Shaping a minibinder for a Pseudoalteromonas DUF1456 domain-containing protein

How do you cover a greasy patch that has acids all around it? This site on a DUF1456 domain-containing protein from Pseudoalteromonas puts leucines, a valine and a proline beside glutamates and an aspartate. A binder has to bury the nonpolar groups while leaving the carboxylates access to water or a polar partner.

Target sequence: MTNNDLLFKIHTIFNHTTLEMLEIFALAEQIVTEAQLNAWILKSDEAGSQPCDDKSLETFLNGYIVHKRGPSDKGIPALSIKLNNNIIFTKLKIALNLKAEDLIAHFEIAGLELSKHEISAFFRKPANKHYKKCTSQTLACFMKGVTLKNSTIPKPLQDVRFRTAEQFMI

Starting binder, 67 residues: QEEAERKLRIMARLLAYYRKFKKRGKPRRAKIIRAFAEQILEESAEELSNNREYRELIKELREEDEQ

In silico complex, binder last:
Amino acid sequence: MTNNDLLFKIHTIFNHTTLEMLEIFALAEQIVTEAQLNAWILKSDEAGSQPCDDKSLETFLNGYIVHKRGPSDKGIPALSIKLNNNIIFTKLKIALNLKAEDLIAHFEIAGLELSKHEISAFFRKPANKHYKKCTSQTLACFMKGVTLKNSTIPKPLQDVRFRTAEQFMI
Amino acid sequence: QEEAERKLRIMARLLAYYRKFKKRGKPRRAKIIRAFAEQILEESAEELSNNREYRELIKELREEDEQ
Repeated sequence: MTNNDLLFKIHTIFNHTTLEMLEIFALAEQIVTEAQLNAWILKSDEAGSQPCDDKSLETFLNGYIVHKRGPSDKGIPALSIKLNNNIIFTKLKIALNLKAEDLIAHFEIAGLELSKHEISAFFRKPANKHYKKCTSQTLACFMKGVTLKNSTIPKPLQDVRFRTAEQFMI
Repeated sequence: QEEAERKLRIMARLLAYYRKFKKRGKPRRAKIIRAFAEQILEESAEELSNNREYRELIKELREEDEQ
């Protein structure tokens, strides 16, 4: 799973418009043009596709946490020296507000049974002897679970009732 | 029409974030959020200049500058 594939999946699974994706970057202090975003969400074999760098993907995920959870007094987390799937998975878990039981259910609907212990191993520090590397296959399985759960329980329409910025923050 | 409603939602959310970042002493983030909101307002002016919610958002943003 490439960085482009992950951006494309967030764009499509959660039905975020390109403008909303640009907003997410802005929340994490990166201004991205629509042309650049469109080049990142194309498949690698499509004309005009450009690879999304790790710094831009991690910036997006930081902004996505703000978008989904609201701003924090702690500010925007520093970017990782080397981005990996464990970091990506952690930020997705935080943004989507998923607990261990939710993660188990997401894997289960995608056809993978994981224990609570196996789930927690992905979120340990790399120096911990129980740390488990999140493979591209594991991350893809999680995103399959996200897709399936989002398609079977549609989000209700709530946004059309807001008149002010304060009402929108509920 | 649906696109206009989505743009209005985004602008309202950006104004809420702008207020929060200003209040919390985060001027760099507030400035970036404000710049993005202004870009959307400019791009939407032809489509939405007569829209009541659009005009109210512009009024609210101007009031933030006066505080």

All structures and binding outcomes here were predicted by computer, and none was measured.

The binder met the target with two helices. The first ran from target T17, past E20 and E23, to the loop carrying P71 and D73. The second lay against target L19, L22, A26, L27, E29 and I31. Each trial mutated the current lead, initially the starting binder, and was compared with it.

Trial 1. The mutation was R to K at position 24, in the first helix, where arginine made a salt bridge with target D73 and a hydrogen bond to the backbone of P71. Honestly, the prediction looked like a wash, and the lead stayed. Lysine kept the salt bridge but dropped the hydrogen bond, suggesting that the latter added little.

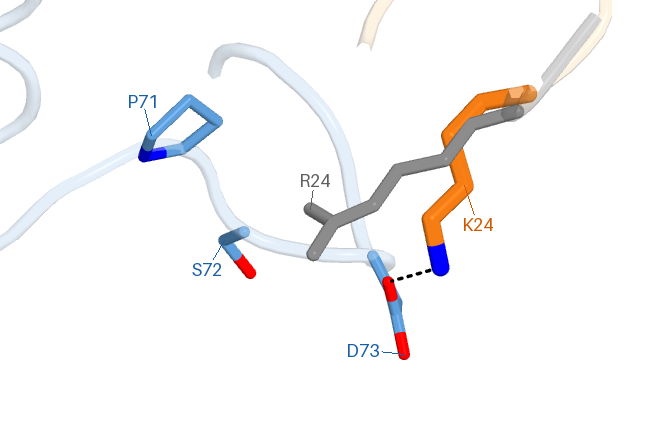
R to K at position 24 near target P71, S72 and D73, with the old side chain gray, the new one orange and target residues blue. Each close-up shows one of several predicted models, with close polar atoms joined by dashes; the text goes by what most predictions agree on, which may be fewer bonds.

Trial 2. I to K at position 40 replaced a second-helix residue resting on target L19. This binder was expected to bind more avidly, and it became the current lead. Lysine still touched L19, presumably through its hydrocarbon stem. Binder F36 picked up target I31, while binder R29 lost target G75. These small shifts did not clearly explain the gain.

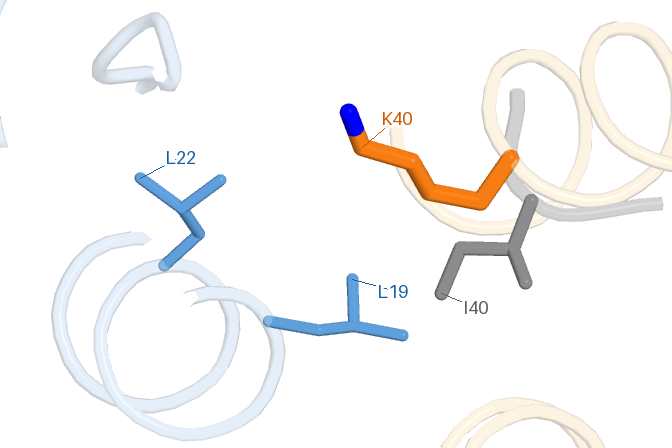
I to K at position 40, beside target L19 and L22.

Trial 3. I to S at position 32 changed a second-helix side chain lying against target E29 and I31. Predicted affinity went sharply down, and the mutation was dropped. The complex could no longer be placed reliably. Serine is small and polar, so it probably could not supply the nonpolar cover that isoleucine had given target I31.

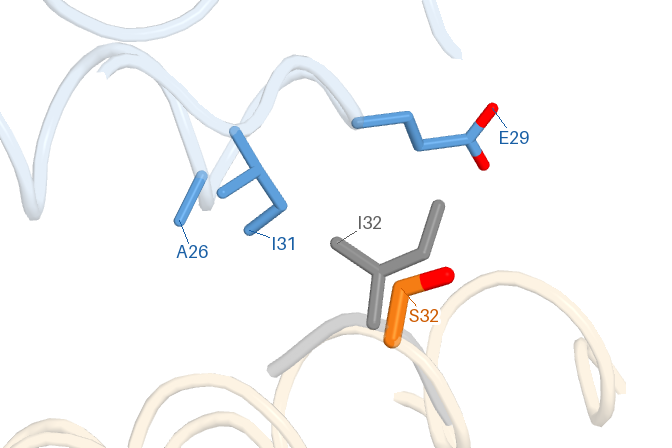
I to S at position 32, overlaid on the earlier pose, with target A26, E29 and I31.

Trial 4. Two first-helix mutations came together: R to E at position 6, which touched target T17, and Y to F at position 17, which touched target L27 and P71. On this prediction, the pair made binding stronger, and both were kept. Binder F17 held its contacts and added target V66, as did binder F21, though binder I33 lost target A26. Binder E6 stayed on target T17 but sat near the like charge of E20. Removing a hydroxyl from a greasy patch was a plausible benefit, but neither mutation was tested alone.

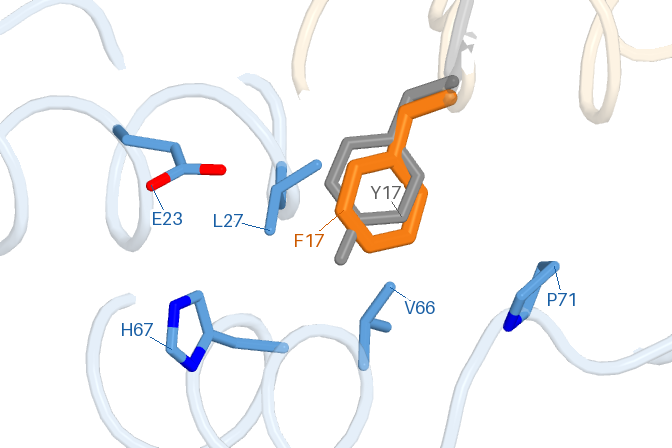
Y to F at position 17, among target L27, V66 and P71.

Trial 5. K to N at position 40 swapped the lysine lying on target L19. The computed result was a much looser binder, so lysine stayed. No dependable binding arrangement emerged. Both isoleucine and lysine could offer L19 a stretch of hydrocarbon, which short, polar asparagine largely lacks. Its poor fit in helices may also have counted.

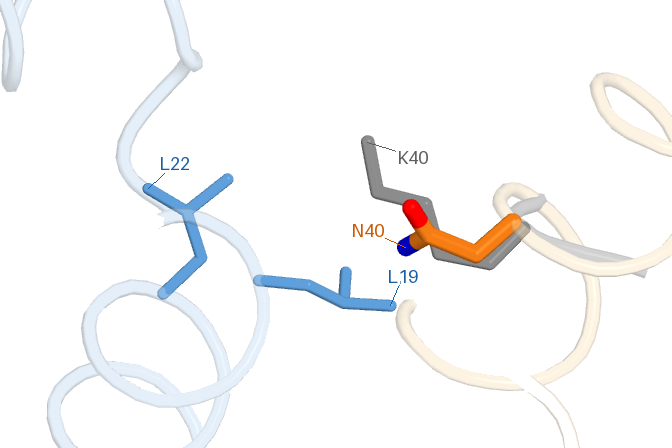
K to N at position 40, beside target L19 and L22.

Trial 6. R to K at position 24 was tried on the current lead, whose arginine touched target P71 and paired with D73. Benchmarked against that lead, the variant ranked about equally for predicted binding and was not adopted. Lysine kept both interactions and also touched target S72. Either positive side chain seemed adequate here.

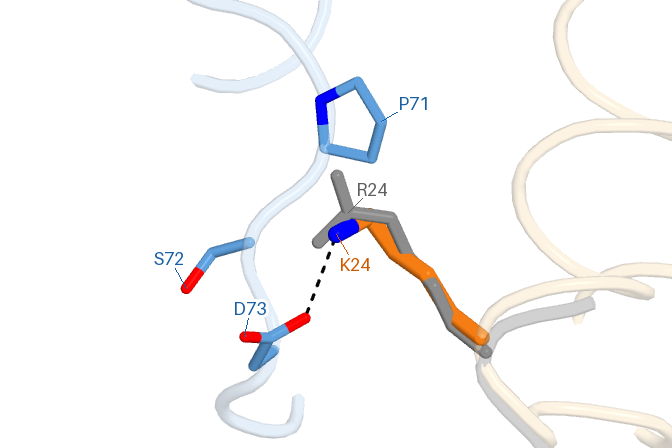
R to K at position 24, facing target P71, S72 and D73.

Trial 7. L to Q at position 14 came with F to L at position 36. The first-helix leucine had touched target E23, while the second-helix phenylalanine spanned target L19, L22, E23, A26 and I31. Honestly, the prediction looked like a big step backward, and both were discarded. The docking was too uncertain to read contacts from. Shrinking that broad ring could have left a gap, but making position 14 polar could also have been responsible.

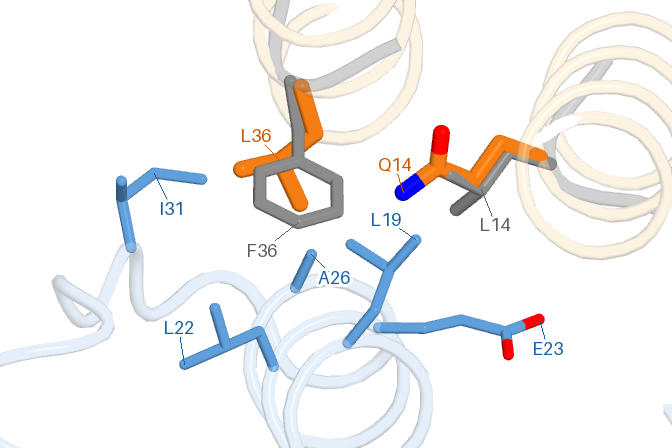
F to L at position 36 and L to Q at position 14, overlaid on the earlier pose, with target L19, L22, E23, A26 and I31.

Trial 8. R to K at position 28 and R to E at position 29 altered the start of the second helix. Both arginines had formed salt bridges with target E29, and binder R29 also touched target I76. This binder was expected to bind far less avidly, leaving the lead unchanged. It had no convincing bound position. Placing a carboxylate beside target E29 was the likelier problem, since lysine preserved the charge, although the two mutations were not separated.

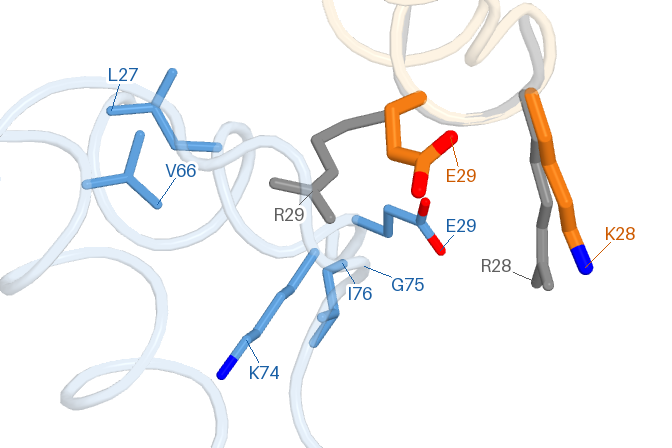
R to E at position 29 and R to K at position 28, overlaid on the earlier pose, near target E29 and I76.

Trial 9. L to F at position 14 was paired with F to L at position 21, both in the first helix. The old residues touched target E23 and target V66 and P71, respectively. The affinity forecast was down by a wide margin, and neither was kept. With no trustworthy complex to inspect, crowding at position 14 and lost ring packing at position 21 both remained possible causes.

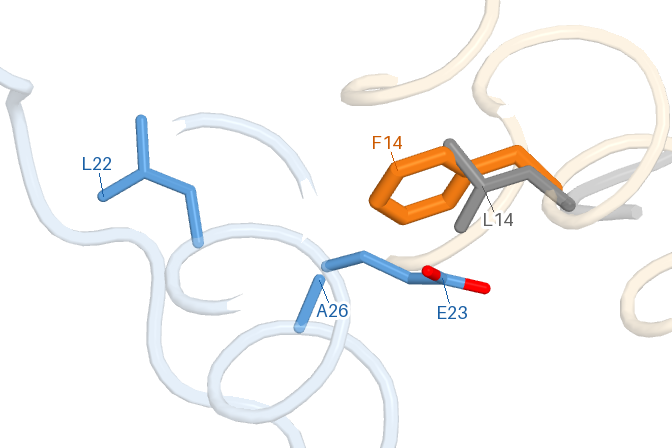
L to F at position 14, overlaid on the earlier pose, near target L22, E23 and A26.

Trial 10. F to I at position 21 and K to P at position 40 replaced residues touching target V66 and P71 at one end of the site and L19 at the other. On this prediction, binding became much weaker, so the lead stood. The binder found no well-defined placement. Proline lacks the backbone NH a helix needs and may have distorted the second helix, while isoleucine may have covered less than the ring had.

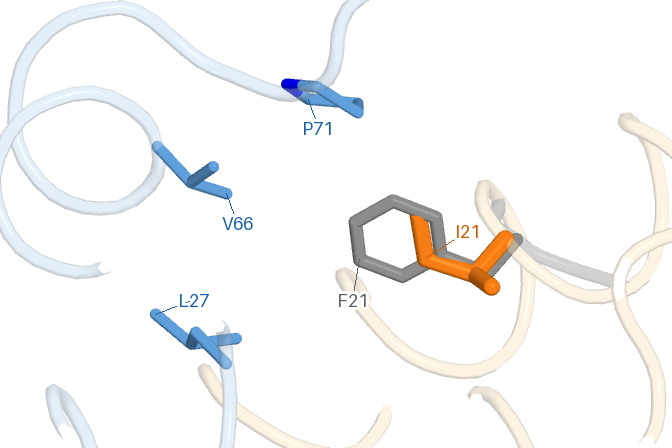
F to I at position 21, overlaid on the earlier pose, with target L27, V66 and P71.

Trial 11. K to Q at position 26 changed the loop between the helices, where lysine hydrogen-bonded to the backbone of target D73. The computed result was a tighter binder, which became the current lead. Glutamine bonded to the backbone of target S72 instead. Binder F21 traded target V66 for L27, and binder I33 regained target A26. Binder R29 exchanged its salt bridge for a hydrogen bond to the backbone of target L27. The new loop contact may have let both helices settle more comfortably.

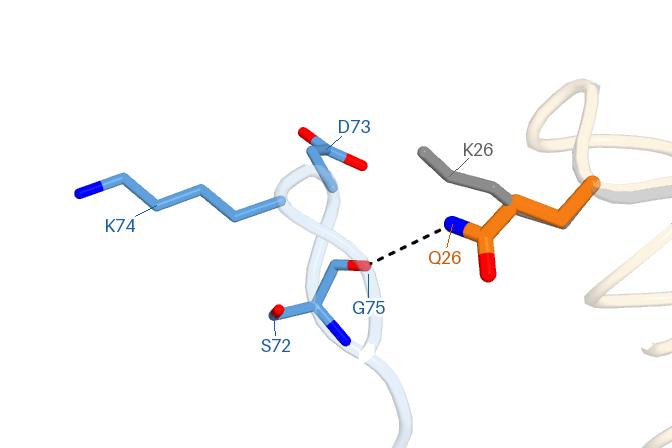
K to Q at position 26, beside target S72, D73, K74 and G75.

Trial 12. R to W at position 24 came with F to Q at position 36. The arginine had engaged target P71 and D73, and the phenylalanine covered target L22, E23, A26 and I31. Benchmarked against the current lead, the variant ranked far lower for predicted binding and was set aside. Its bound geometry was unresolved. Tryptophan could not form the salt bridge, and glutamine was a polar substitute on a mostly nonpolar patch, so either could have hurt.

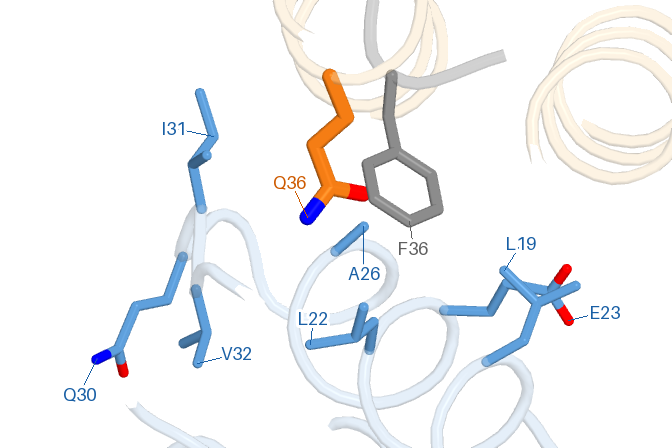
F to Q at position 36, near target L22, E23, A26 and I31.

Trial 13. Q to L at position 39 changed a second-helix residue with no consistent target contact. Honestly, the prediction looked like a step backward, and glutamine stayed. Leucine made no lasting contact either, while binder F17 lost target P71. The effect was presumably indirect, and the contacts did not show how it arose.

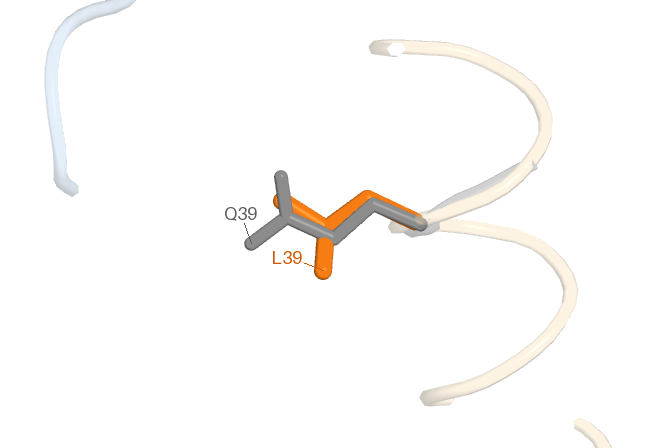
Q to L at position 39, with no target residue close enough to draw.

Trial 14. R to K at position 24 was combined with R to S at position 29. Binder R24 had engaged target P71 and D73, while binder R29 touched target E29 and I76 and bonded to the backbone of L27. This binder was expected to bind more avidly, and both mutations entered the lead. Lysine kept the salt bridge and added target S72. Serine hydrogen-bonded to target E29, with a backbone hydrogen bond joining them too. Because the lysine alone had been neutral in earlier leads, serine probably supplied the gain. The start of a helix, with its free NH groups, suits a nearby carboxylate.

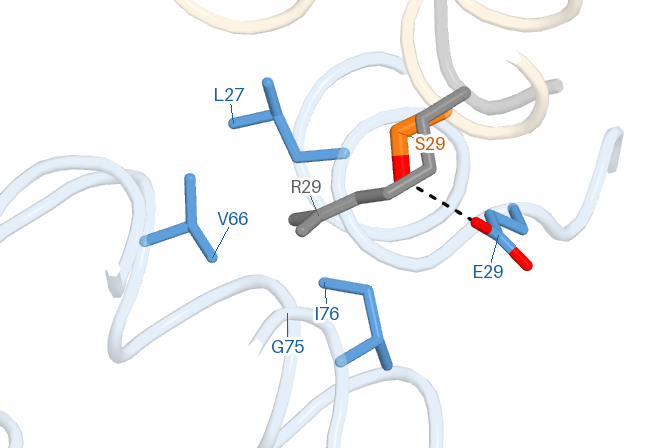
R to S at position 29, near target L27, E29 and I76.

Trial 15. R to H at position 13 and F to V at position 21 both altered the first helix. The arginine had bridged target E20 and E23, and the ring lay on target L27 and P71. Predicted affinity fell steeply, and both were dropped. The binder docked differently, with histidine touching target L27 and P71 and bonding to the L27 backbone, while valine had no stable contact. Losing the salt bridges, the ring or both probably undid the original alignment.

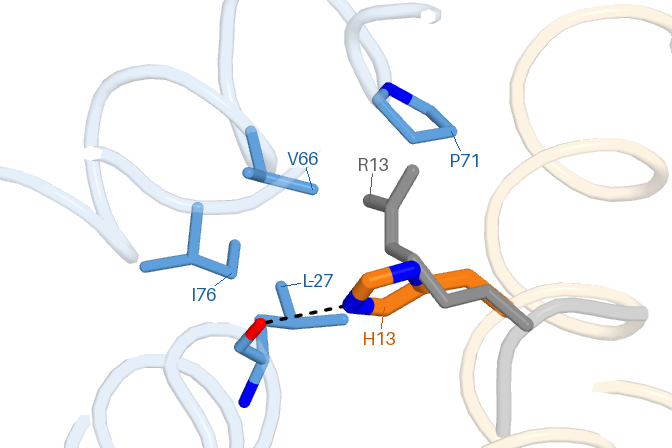
R to H at position 13, with the old binder overlaid on the new pose, near target L27, V66 and P71.

Trial 16. R to K at position 28 accompanied I to S at position 32. The arginine had paired with target E29, and the isoleucine touched target E29 and I31. On this prediction, binding became much weaker, and the lead was unchanged. Lysine preserved the salt bridge. Serine bonded to the backbone of target A26 and still touched E29, but lost I31. Together with trial 3, this suggested that a hydrogen bond could not replace nonpolar bulk here.

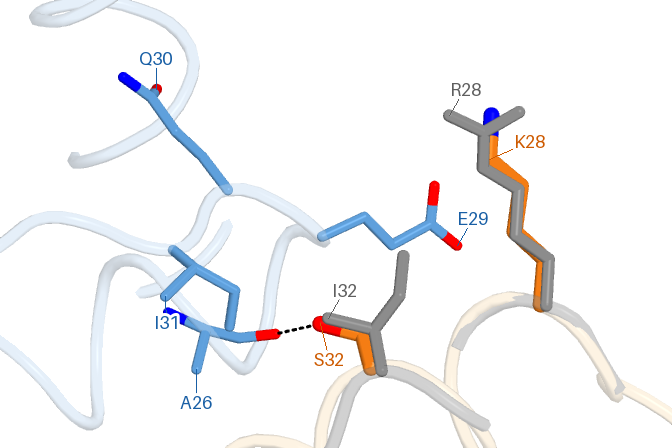
I to S at position 32 and R to K at position 28, with target A26, E29 and I31.

Trial 17. K to Q at position 20 and K to V at position 40 replaced lysines touching target P71 and L19, respectively. The computed result was a tighter binder, and the pair was carried forward. Each new residue kept the same partner, so the contacts did not explain the gain. Neither lysine had formed a salt bridge, so perhaps their charges were dispensable, but the credit could not be divided.

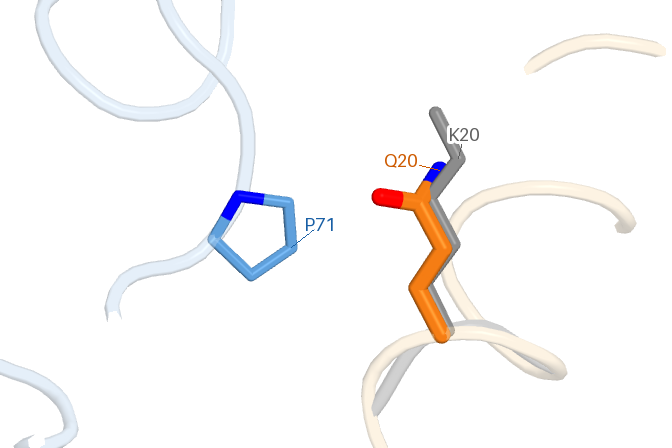
K to Q at position 20, beside target P71.

Trial 18. F to L at position 17 came with K to E at position 24. The ring had covered target L27, V66 and P71, and the lysine touched P71 and paired with D73. Benchmarked against the current lead, the variant ranked far lower for predicted binding and was discarded. Leucine no longer reached V66, and glutamate only grazed the target loop. Binder I32 gained target A26, while binder I10 lost target E20. Thinner packing and repulsion from D73 were both plausible causes.

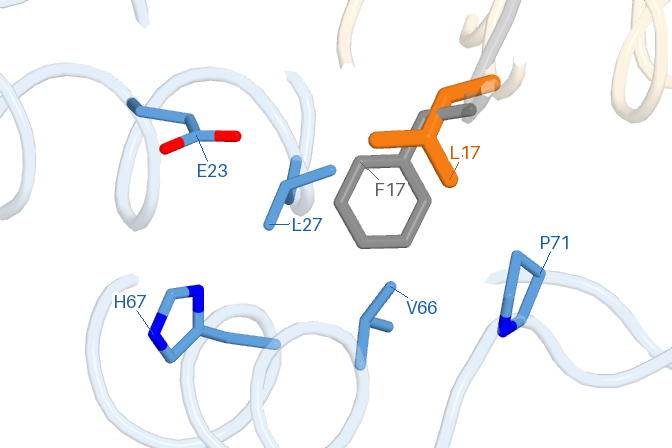
F to L at position 17, among target L27, V66 and P71.

Trial 19. I to A at position 10 was paired with A to F at position 37. The first-helix isoleucine had touched target L19 and E20, while the second-helix alanine had no regular target contact. Honestly, the prediction looked like a wash, so the lead stayed. Alanine kept only L19, and the new ring found no steady partner. Binder V40 lost target L19, but binder E6 and F36 picked it up, and binder I32 gained target A26. These shifts may have offset the lost packing.

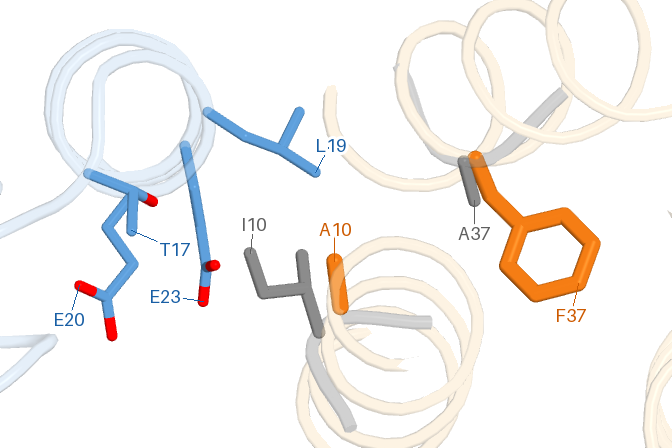
I to A at position 10 and A to F at position 37, with target T17, L19, E20 and E23.

The best design was the one from trial 17, which was predicted to bind far better than the start and had a confidently modelled interface. It carried R to E at position 6, Y to F at 17, K to Q at 20, R to K at 24, K to Q at 26, R to S at 29 and I to V at 40.

Final sequence: QEEAEEKLRIMARLLAFYRQFKKKGQPRSAKIIRAFAEQVLEESAEELSNNREYRELIKELREEDEQ

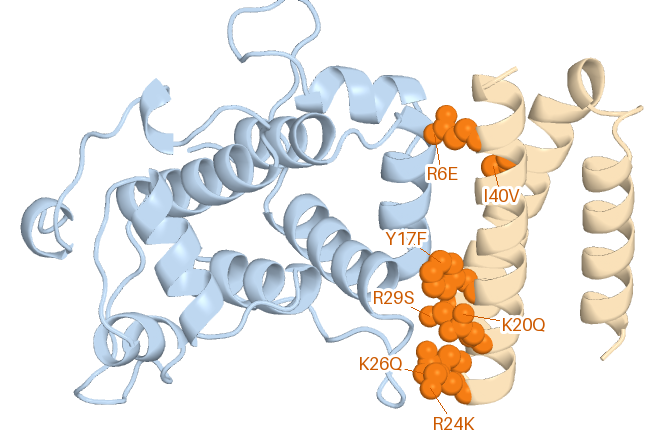
The final complex, with the target pale blue, the binder pale orange and side chains that differ from the start shown as orange spheres.

So what did this target want? The predictions favored a nonpolar center: binder F17 and F21 over the target L27 and P71 patch, binder I32 against target I31, and binder L14, I33 and F36 along the target helix around E23 and A26. The evidence was clearest for I32, since substitutions for the rings and L14 came only in pairs and I33 was never varied. Position 40 appeared to need some hydrocarbon against target L19, whether from valine, isoleucine or a lysine stem.

Around that center, the predictions favored positive residues facing acids: arginine at 13 for target E20 and E23, arginine or lysine at 24 for target D73, and a basic residue at 28 for target E29. Neutral hydrogen bonders suited other spots, with glutamine at 26 reaching the target S72 backbone and serine at 29 meeting target E29. They argued against serine at 32, asparagine at 40 and leucine at 39. With less certainty, because these came in pairs, they also disfavored acids at 24 or 29, proline at 40, and replacing any of the three interface phenylalanines with something smaller.